The target is a mannose-6-phosphate isomerase-like protein of the cupin superfamily, from Hymenobacter. Its site spans strands bearing aromatic, aliphatic and charged side chains, along with neighbouring loops.

Target sequence: MNSHTPVVEELEQLLSTHGEVLQALLQPLWPINPFKVEQFGPLTKYTLGQMPDGRWAMLHRLTEADTGSPHDHPTRMDSHVLKGAYWEIIYHEDGRTERVLRAAGGYHTIWPHTVHRIVELPEGECWTLVLAGPVVREWRHYPELVG

Starting minibinder, 93 residues: QLESESMAYLSEEDREKIKKFMRLYQGNSGESNEEIIEEVGFSDEEIERIVEQALEHNESFAELVEENGELDLQEQFNLLVEWLITDYLSKYY

Computed backbone of the complex, before any changes:
């Protein structure tokens, strides 16, 4: 028996409210048996499987704002917000900051060099479907940007 | 360049070949795993050793293999590469 059945049911419910485009996108992975599940503080990451184009599909559940440092990423991530919302601060190279809301129904690309931090969950929870890859760089934290 | 603590149990030579595999695997060249194995130059003995060490030292991978039923050596190696790549991706959002 697969211990991940409840999350697959949740994913089905989440997708049912976002139209057929996302359902079709994920069809090659069905029936989903998540490859692994990991917990990183307030982030639960469900690695769903590898897409035919080589990217990895991940379902993220975030339950609290990120208390860590701003960080960049090793890969491009295409993010679909399925439920809830989060505010992020984006840290630009010229020193400017930008506060951005990402909410259910939305789609955005997180570029590898984007430095950001999630600062608020106005609904207390956020689920995203993320397509990640390929790895193109190392990533790091930028603690100097908040102190 | 990919680095993973999940490869610490492998010899340096094996780690370098796995890193080369992972770079080619992610290069979106359209190559099959078998083609990449030939390009890197893995022998069957090397693949067997690497998978055996991963099964011994990486409980999460061993559980994944067990959950997937009866996998042959090549399938286990393919699963290991995917496990290692996703381990590197796992700390990001």
């Amino acid at each position: 028996m697969n211990s991940h059945t409840p999350v697959v049911e949740e994913l089905e419910q989440l997708l049912s409210t976002h139209g057929e485009v996302l359902q079709a996108l994920l069809q090659p992975l069905w029936p989903i048996n998540p490859f692994k599940v990991e917990q990183f503080g307030p982030l639960t990451k469900y690695t769903l499987g590898q897409m035919p184009d080589g990217r990895w599909a991940m379902l993220h559940r975030l339950t609290e704002a990120d208390t860590g440092s701003p960080h960049d990423h090793p890969t491009r991530m295409d993010s679909h917000v399925l439920k809830g919302a989060y505010w992020e601060i984006i840290y630009h190279e010229d020193g400017r900051t930008e506060r951005v809301l990402r909410a259910a129904g939305g789609y955005h690309t997180i570029w590898p060099h984007t430095v950001h931090r999630i600062v608020e969950l106005p609904e207390g929870e956020c689920w995203t479907l993320v397509l990640a890859g390929p790895v193109v760089r190392e990533w790091r934290h930028y603690p100097e940007l908040v102190g | 360049q990919l680095e993973s603590e999940s490869m610490a149990y492998l010899s340096e030579e094996d780690r370098e070949k796995i890193k080369k595999f992972m770079r080619l695997y992610q290069g979106n060249s359209g190559e099959s795993n078998e083609e990449i194995i030939e390009e890197v130059g893995f022998s069957d003995e090397e693949i067997e050793r690497i998978v055996e060490q991963a099964l011994e030292h990486n409980e999460s991978f061993a559980e994944l293999v067990e959950e997937n039923g009866e996998l042959d050596l090549q399938e286990q190696f393919n699963l290991l590469v995917e496990w290692l790549i996703t381990d590197y991706l796992s700390k990001y959002y």

All structures and binding outcomes here are computed, not measured. Every swap is in the binder, and each mutant is compared with the parent sequence, meaning the best design so far.

## Position 87

Does D87K confer improved recognition of the target? No, predicted recognition worsens. The binder's D87, in its last helix, sits near the target's like-charged E38, so lysine might seem a natural fit. Yet the mutant cannot be placed reliably. The target's nearby K36 could repel it, but the contacts leave the cause open.

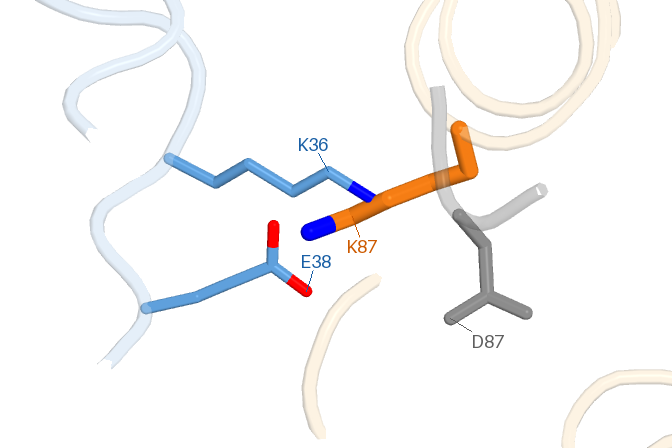
D87K laid onto the parent's pose near target K36 and E38, with the old side chain gray, the new one orange and target residues blue. In every panel, a dashed line is a polar contact in that particular model; the discussion ignores those that don't recur across predictions.

## Position 79

How does L79P alter the way the binder recognises the target? Predicted recognition worsens. The binder's L79 rests against the target's F35, and the mutant has no dependable pose. Proline probably both shrinks this hydrophobic contact and disturbs the last helix.

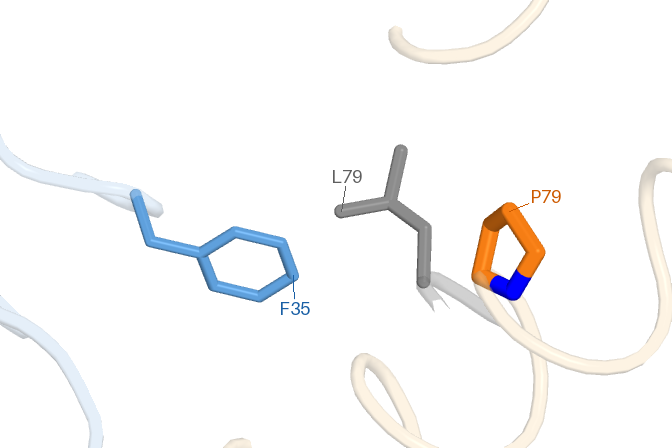
L79P beside target F35.

## Position 82

Is E82V bad news for binding? Yes, the prediction is unfavorable. The binder's E82 lies against the target's F35 and W56, while the valine mutant's placement is uncertain. Aromatic neighbours do not guarantee that a hydrophobic swap helps: valine branches close to the backbone and may suit this helical position less well than a polar side chain.

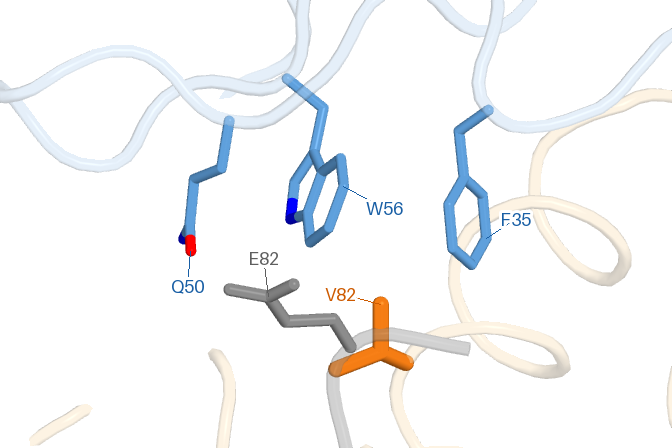
E82V with target F35, Q50 and W56.

## Positions 2 and 64

Does L2Y/L64Y improve recognition of the target? No, predicted recognition is about the same. The binder's L2, in the opening loop, touches the target's V135, and its L64, in the fourth helix, touches the target's F35. The mutant lacks a trustworthy pose, so the tie is weak evidence that either tyrosine fits. The parent sequence stays.

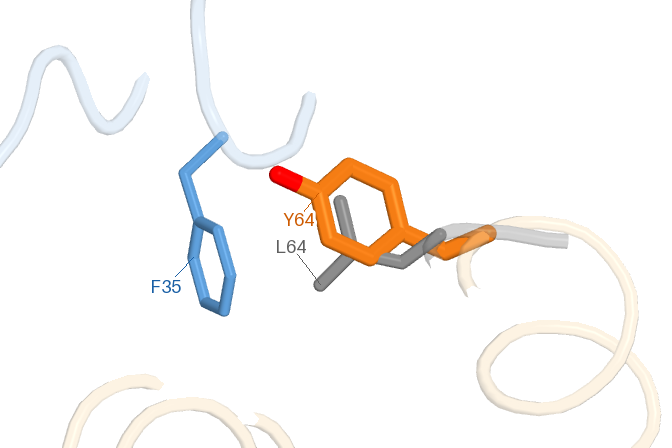
L64Y beside target F35.

## Positions 1 and 89

How does Q1Y/L89Y alter recognition? It is predicted to worsen. The binder's Q1 only grazes the target's E138, whereas its L89 nestles against the target's W56 and M58 and makes a backbone hydrogen bond to K45. No reliable pose emerges. Crowding at 89 is plausible, but this pair cannot separate the two swaps.

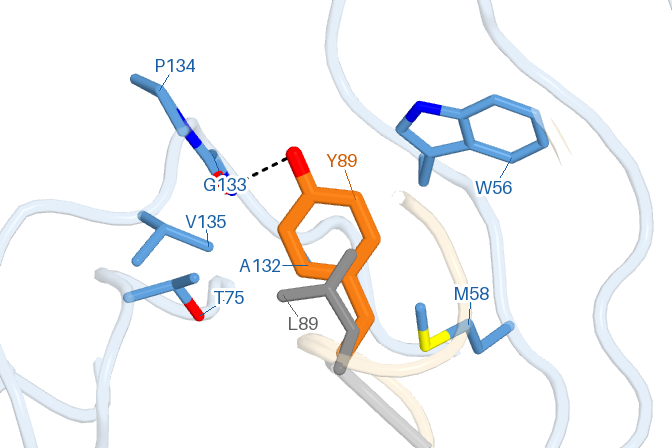
L89Y among target residues including W56, M58, T75 and V135.

## Positions 2 and 79

Is L2I/L79D bad news for binding? Yes, predicted binding suffers. The original leucines meet the target's V135 and F35 respectively, and the mutant's position is unresolved. Isoleucine preserves hydrophobic character, while aspartate brings a charge to an aromatic surface. That makes L79D the likelier culprit, though it is not isolated.

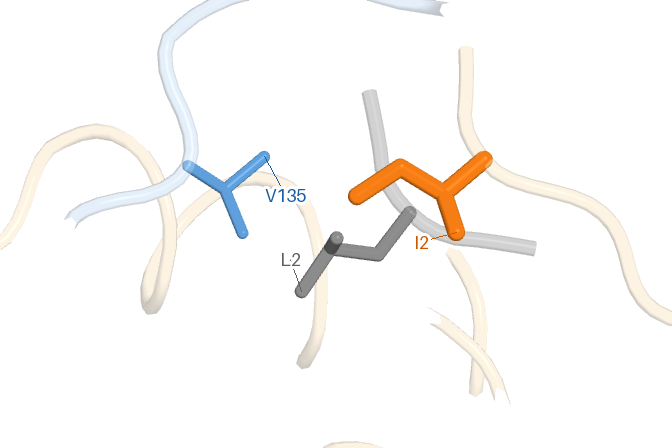
L2I beside target V135.

## Positions 86 and 92

Does T86P/Y92H confer improved recognition? No, predicted recognition declines. The binder's T86 touches the target's F35, T47 and W56 and hydrogen-bonds to K36. Its Y92 lies against the target's P74 and W139, with hydrogen bonds to W139 and, through backbone, K45. The mutant has no credible pose. Proline could distort the helix and forfeit threonine's hydrogen bond, but histidine may also contribute.

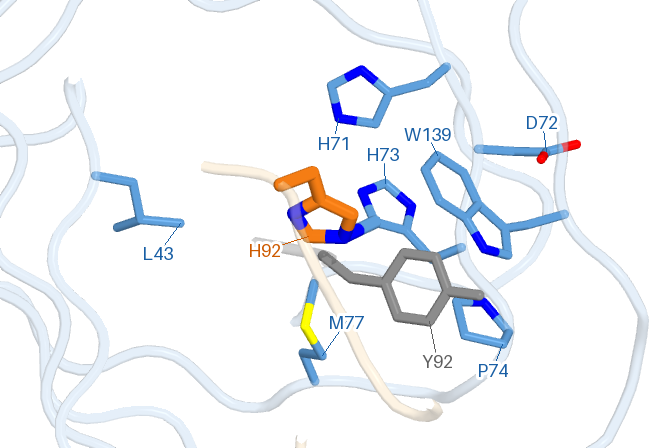
Y92H with target residues including H73, P74 and W139.

## Positions 82 and 83

How does E82D/W83Y change recognition? Predicted recognition is essentially unchanged. The binder's D82 still meets the target's F35 and W56. Its Y83 keeps the backbone hydrogen bond to the target's K36 and leans on that residue instead of F35, while its Y92 gains contact with the target's H73 and M77. These shifts may offset one another, and neither swap is kept.

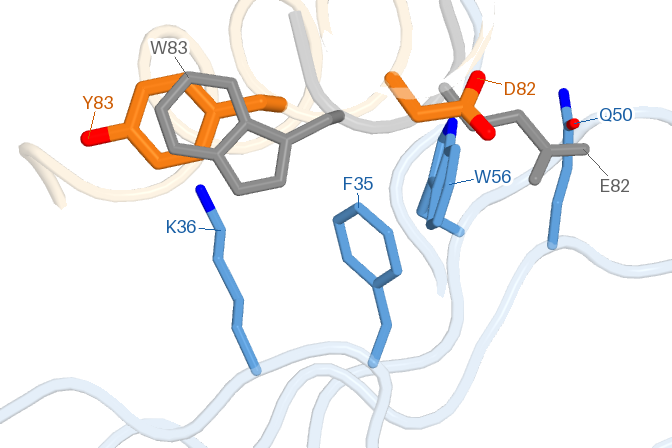
E82D/W83Y with target F35, K36, Q50 and W56.

## Position 89

Is L89Y alone bad news for binding? Yes, the modelled outcome is worse, again without a secure pose. The space that leucine occupies beside the target's W56 and M58 probably cannot accommodate a large ring with a polar tip. This swap could therefore account for the Q1Y/L89Y result by itself.

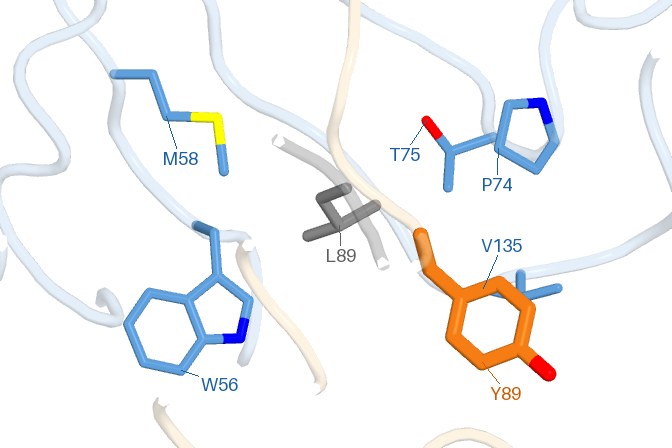
L89Y with target W56, M58, P74, T75 and V135.

## Positions 82 and 92

Does E82N/Y92A improve recognition of the target? Yes, predicted recognition improves. The binder's N82 retains contact with the target's F35 and W56. Its A92 touches the target's H71 and W139, giving up tyrosine's hydrogen bonds and P74 contact. A small side chain may let the helix end settle more easily against these loops, although the credit cannot be divided. This mutant becomes the parent sequence.

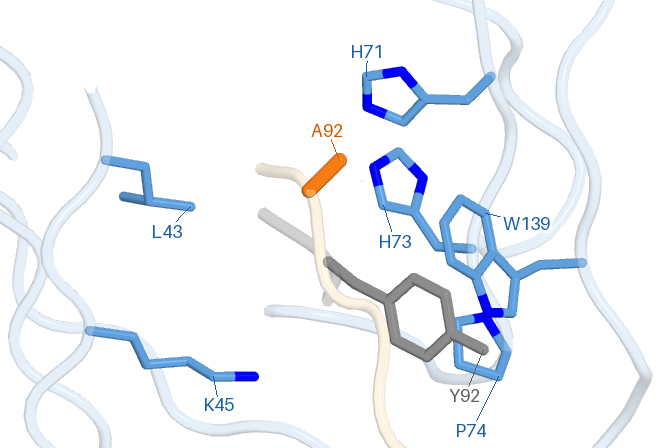
Y92A with target residues including H71, P74 and W139.

## Positions 26 and 79

How does Q26M/L79Y alter recognition? Predicted recognition worsens. The binder's M26, in a loop, touches the target's V135 as glutamine did, and its Y79 still meets the target's F35. However, the binder's T86 loses contact with F35. The bulkier tyrosine may shift the helix, though removing glutamine's polar group could matter too.

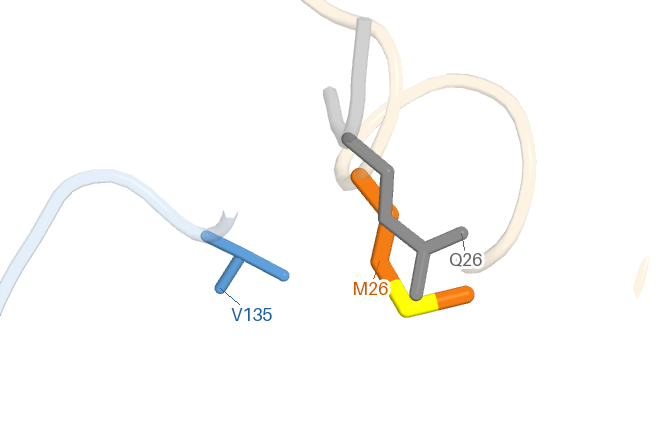
Q26M beside target V135.

## Positions 86 and 92 again

Is T86D/A92F bad news for binding? Yes, predicted binding is far worse, and the mutant cannot be positioned with confidence. Aspartate puts a charge where threonine fitted against the target's F35, T47 and W56 while bonding to K36. Phenylalanine restores bulk where alanine met the target's H71 and W139. Either swap, or both, could be responsible.

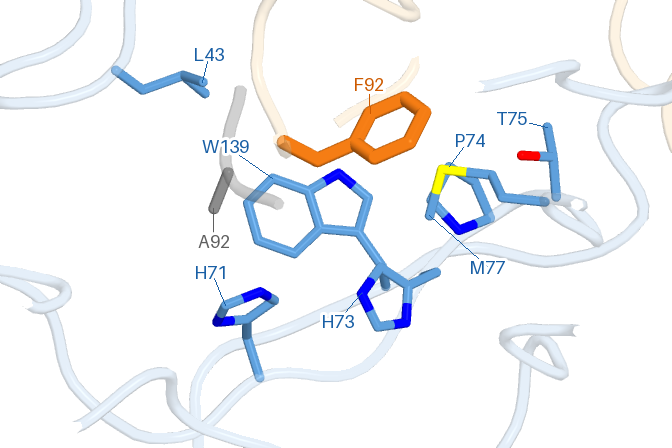
A92F with target residues including H71, P74 and W139.

## Position 89 again

Does L89I confer improved recognition? Yes, recognition is predicted to improve. The binder's I89 keeps the target's M58, leaves W56 and reaches T75 and V135, while its T86 also gains M58. Isoleucine is the same size as leucine but branches earlier, which apparently bridges strand and loops without tyrosine's bulk. The swap joins the parent sequence.

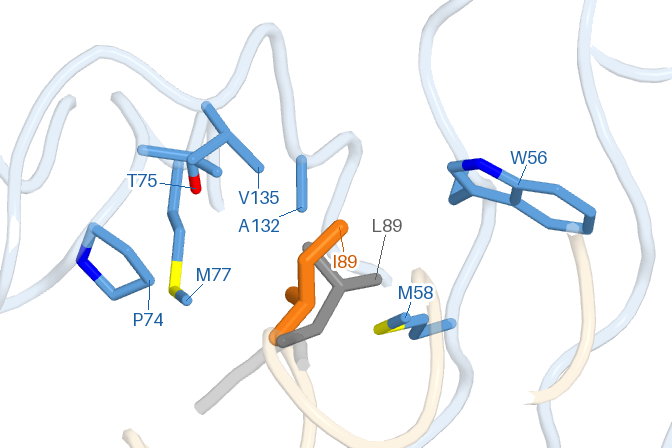
L89I with target residues including W56, M58, T75 and V135.

## Positions 82 and 93

How does N82D/Y93T change recognition? Predicted recognition improves. The binder's D82 keeps the target's F35 and W56. Its terminal Y93 touched the target's L43, H60, L62 and I118, with a backbone hydrogen bond to H71; T93 instead hydrogen-bonds to K45 and touches H60 and M77.

Elsewhere, the binder's Q26 gains a hydrogen bond to the backbone of the target's V135, and its S90 stops resting against the target's F40 and K45. The new polar bonds may outweigh the lost surface. Both swaps are carried forward.

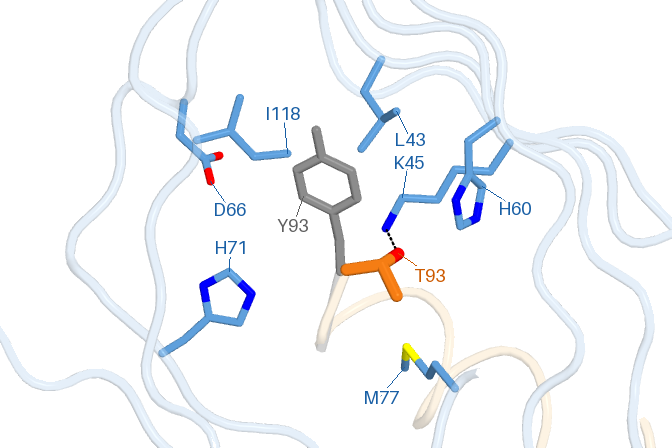
Y93T with target residues including L43, K45, H60 and M77.

## Positions 1 and 82

Is Q1Y/D82Q bad news for binding? No, the prediction is good news. In the parent sequence, Q1 makes a backbone hydrogen bond to the target's E138. Y1 instead lies along the target's V135, V136, R137 and E138, and the binder's L2 regains V135. The binder's Q82 keeps the same aromatic partners as before. Broader loop coverage is a plausible explanation, though neither swap is isolated. Both are kept.

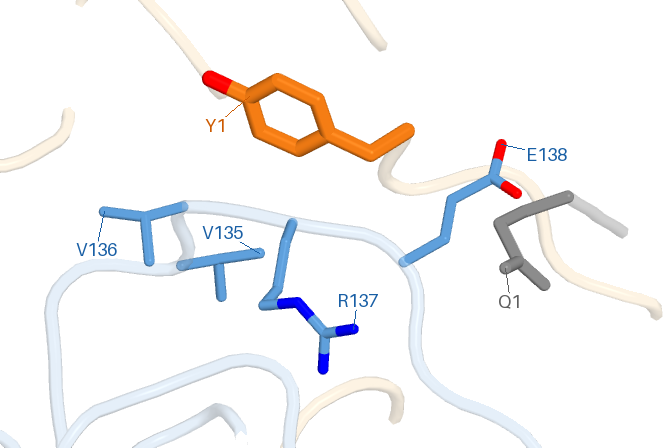
Q1Y, with the old binder laid onto the new pose, beside target V135, V136, R137 and E138.

## Positions 82 and 93 again

Does Q82D/T93Y improve recognition? No, predicted recognition worsens. The binder's D82 still meets the target's F35 and W56. Its Y93 touches the target's L43 and H60 and hydrogen-bonds to T128 and, through backbone, H71, but loses the K45 bond and M77 contact. The binder's Y1 also slips off the target's V136 and R137, and its L2 off V135, suggesting a cost across the interface.

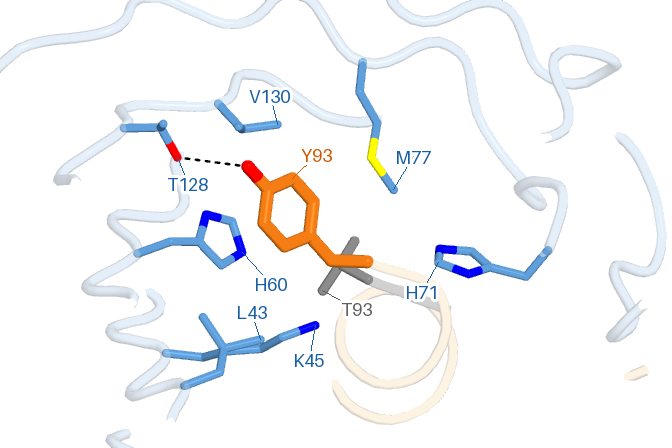
T93Y with target residues including K45, H60, H71 and T128.

## Position 93

How does T93Y alone alter recognition? Predicted recognition worsens. Tyrosine touches the target's L43 and H60 but again loses K45 and M77. The binder's S90 regains the target's F40 and K45, while its Y1 loses E138. This single swap shows that threonine is favored here, probably because its short side chain and hydroxyl fit the space beside the target's K45.

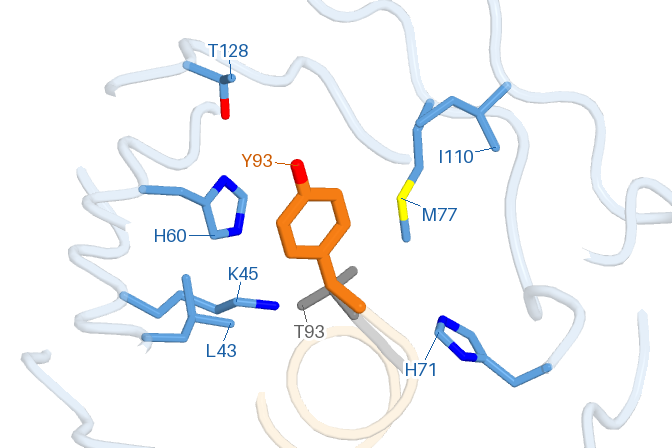
T93Y with target residues including L43, K45, H60 and M77.

## What the target asks of a binder

The best design is the mutant made by Q1Y/D82Q, which differs from the start by Q1Y/E82Q/L89I/Y92A/Y93T. Its predicted binding is far better than the start's, and its modelled interface is confident.

Final sequence: YLESESMAYLSEEDREKIKKFMRLYQGNSGESNEEIIEEVGFSDEEIERIVEQALEHNESFAELVEENGELDLQEQFNLLVQWLITDYISKAT

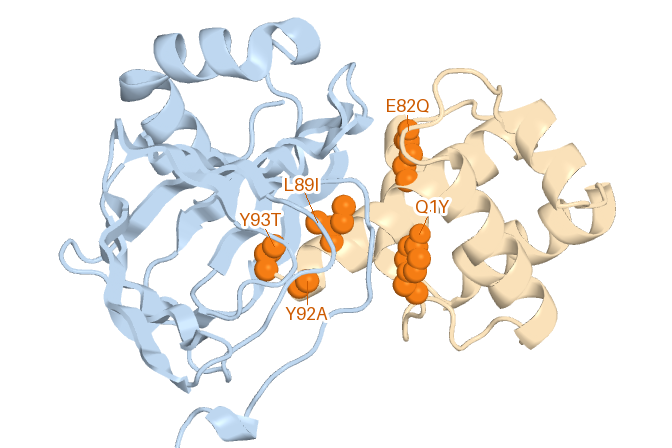
The final complex, with the target pale blue, the binder pale orange and side chains that differ from the start as orange spheres.

The predictions favor a last helix that covers the target's F35, W56 and M58. Binder L79 and W83, helped by L64, supply hydrophobic contact with F35. Binder position 82 accepts several polar side chains, T86 combines a close fit with a hydrogen bond to the target's K36, and S90 bonds to the target's E38 and K45.

Single swaps give the clearest preferences: isoleucine at binder position 89 and threonine at 93. Alanine at 92 and tyrosine at 1 are supported only in pairs. The binder's Y1, L2, Q26, Y88 and I89 together surround the target's V135.

The predictions argue against proline at binder position 79, valine at 82, lysine at 87, and tyrosine at 89 or 93. With less certainty, since they come from paired swaps, they also discourage aspartate or tyrosine at 79, proline or aspartate at 86, and large rings at 92.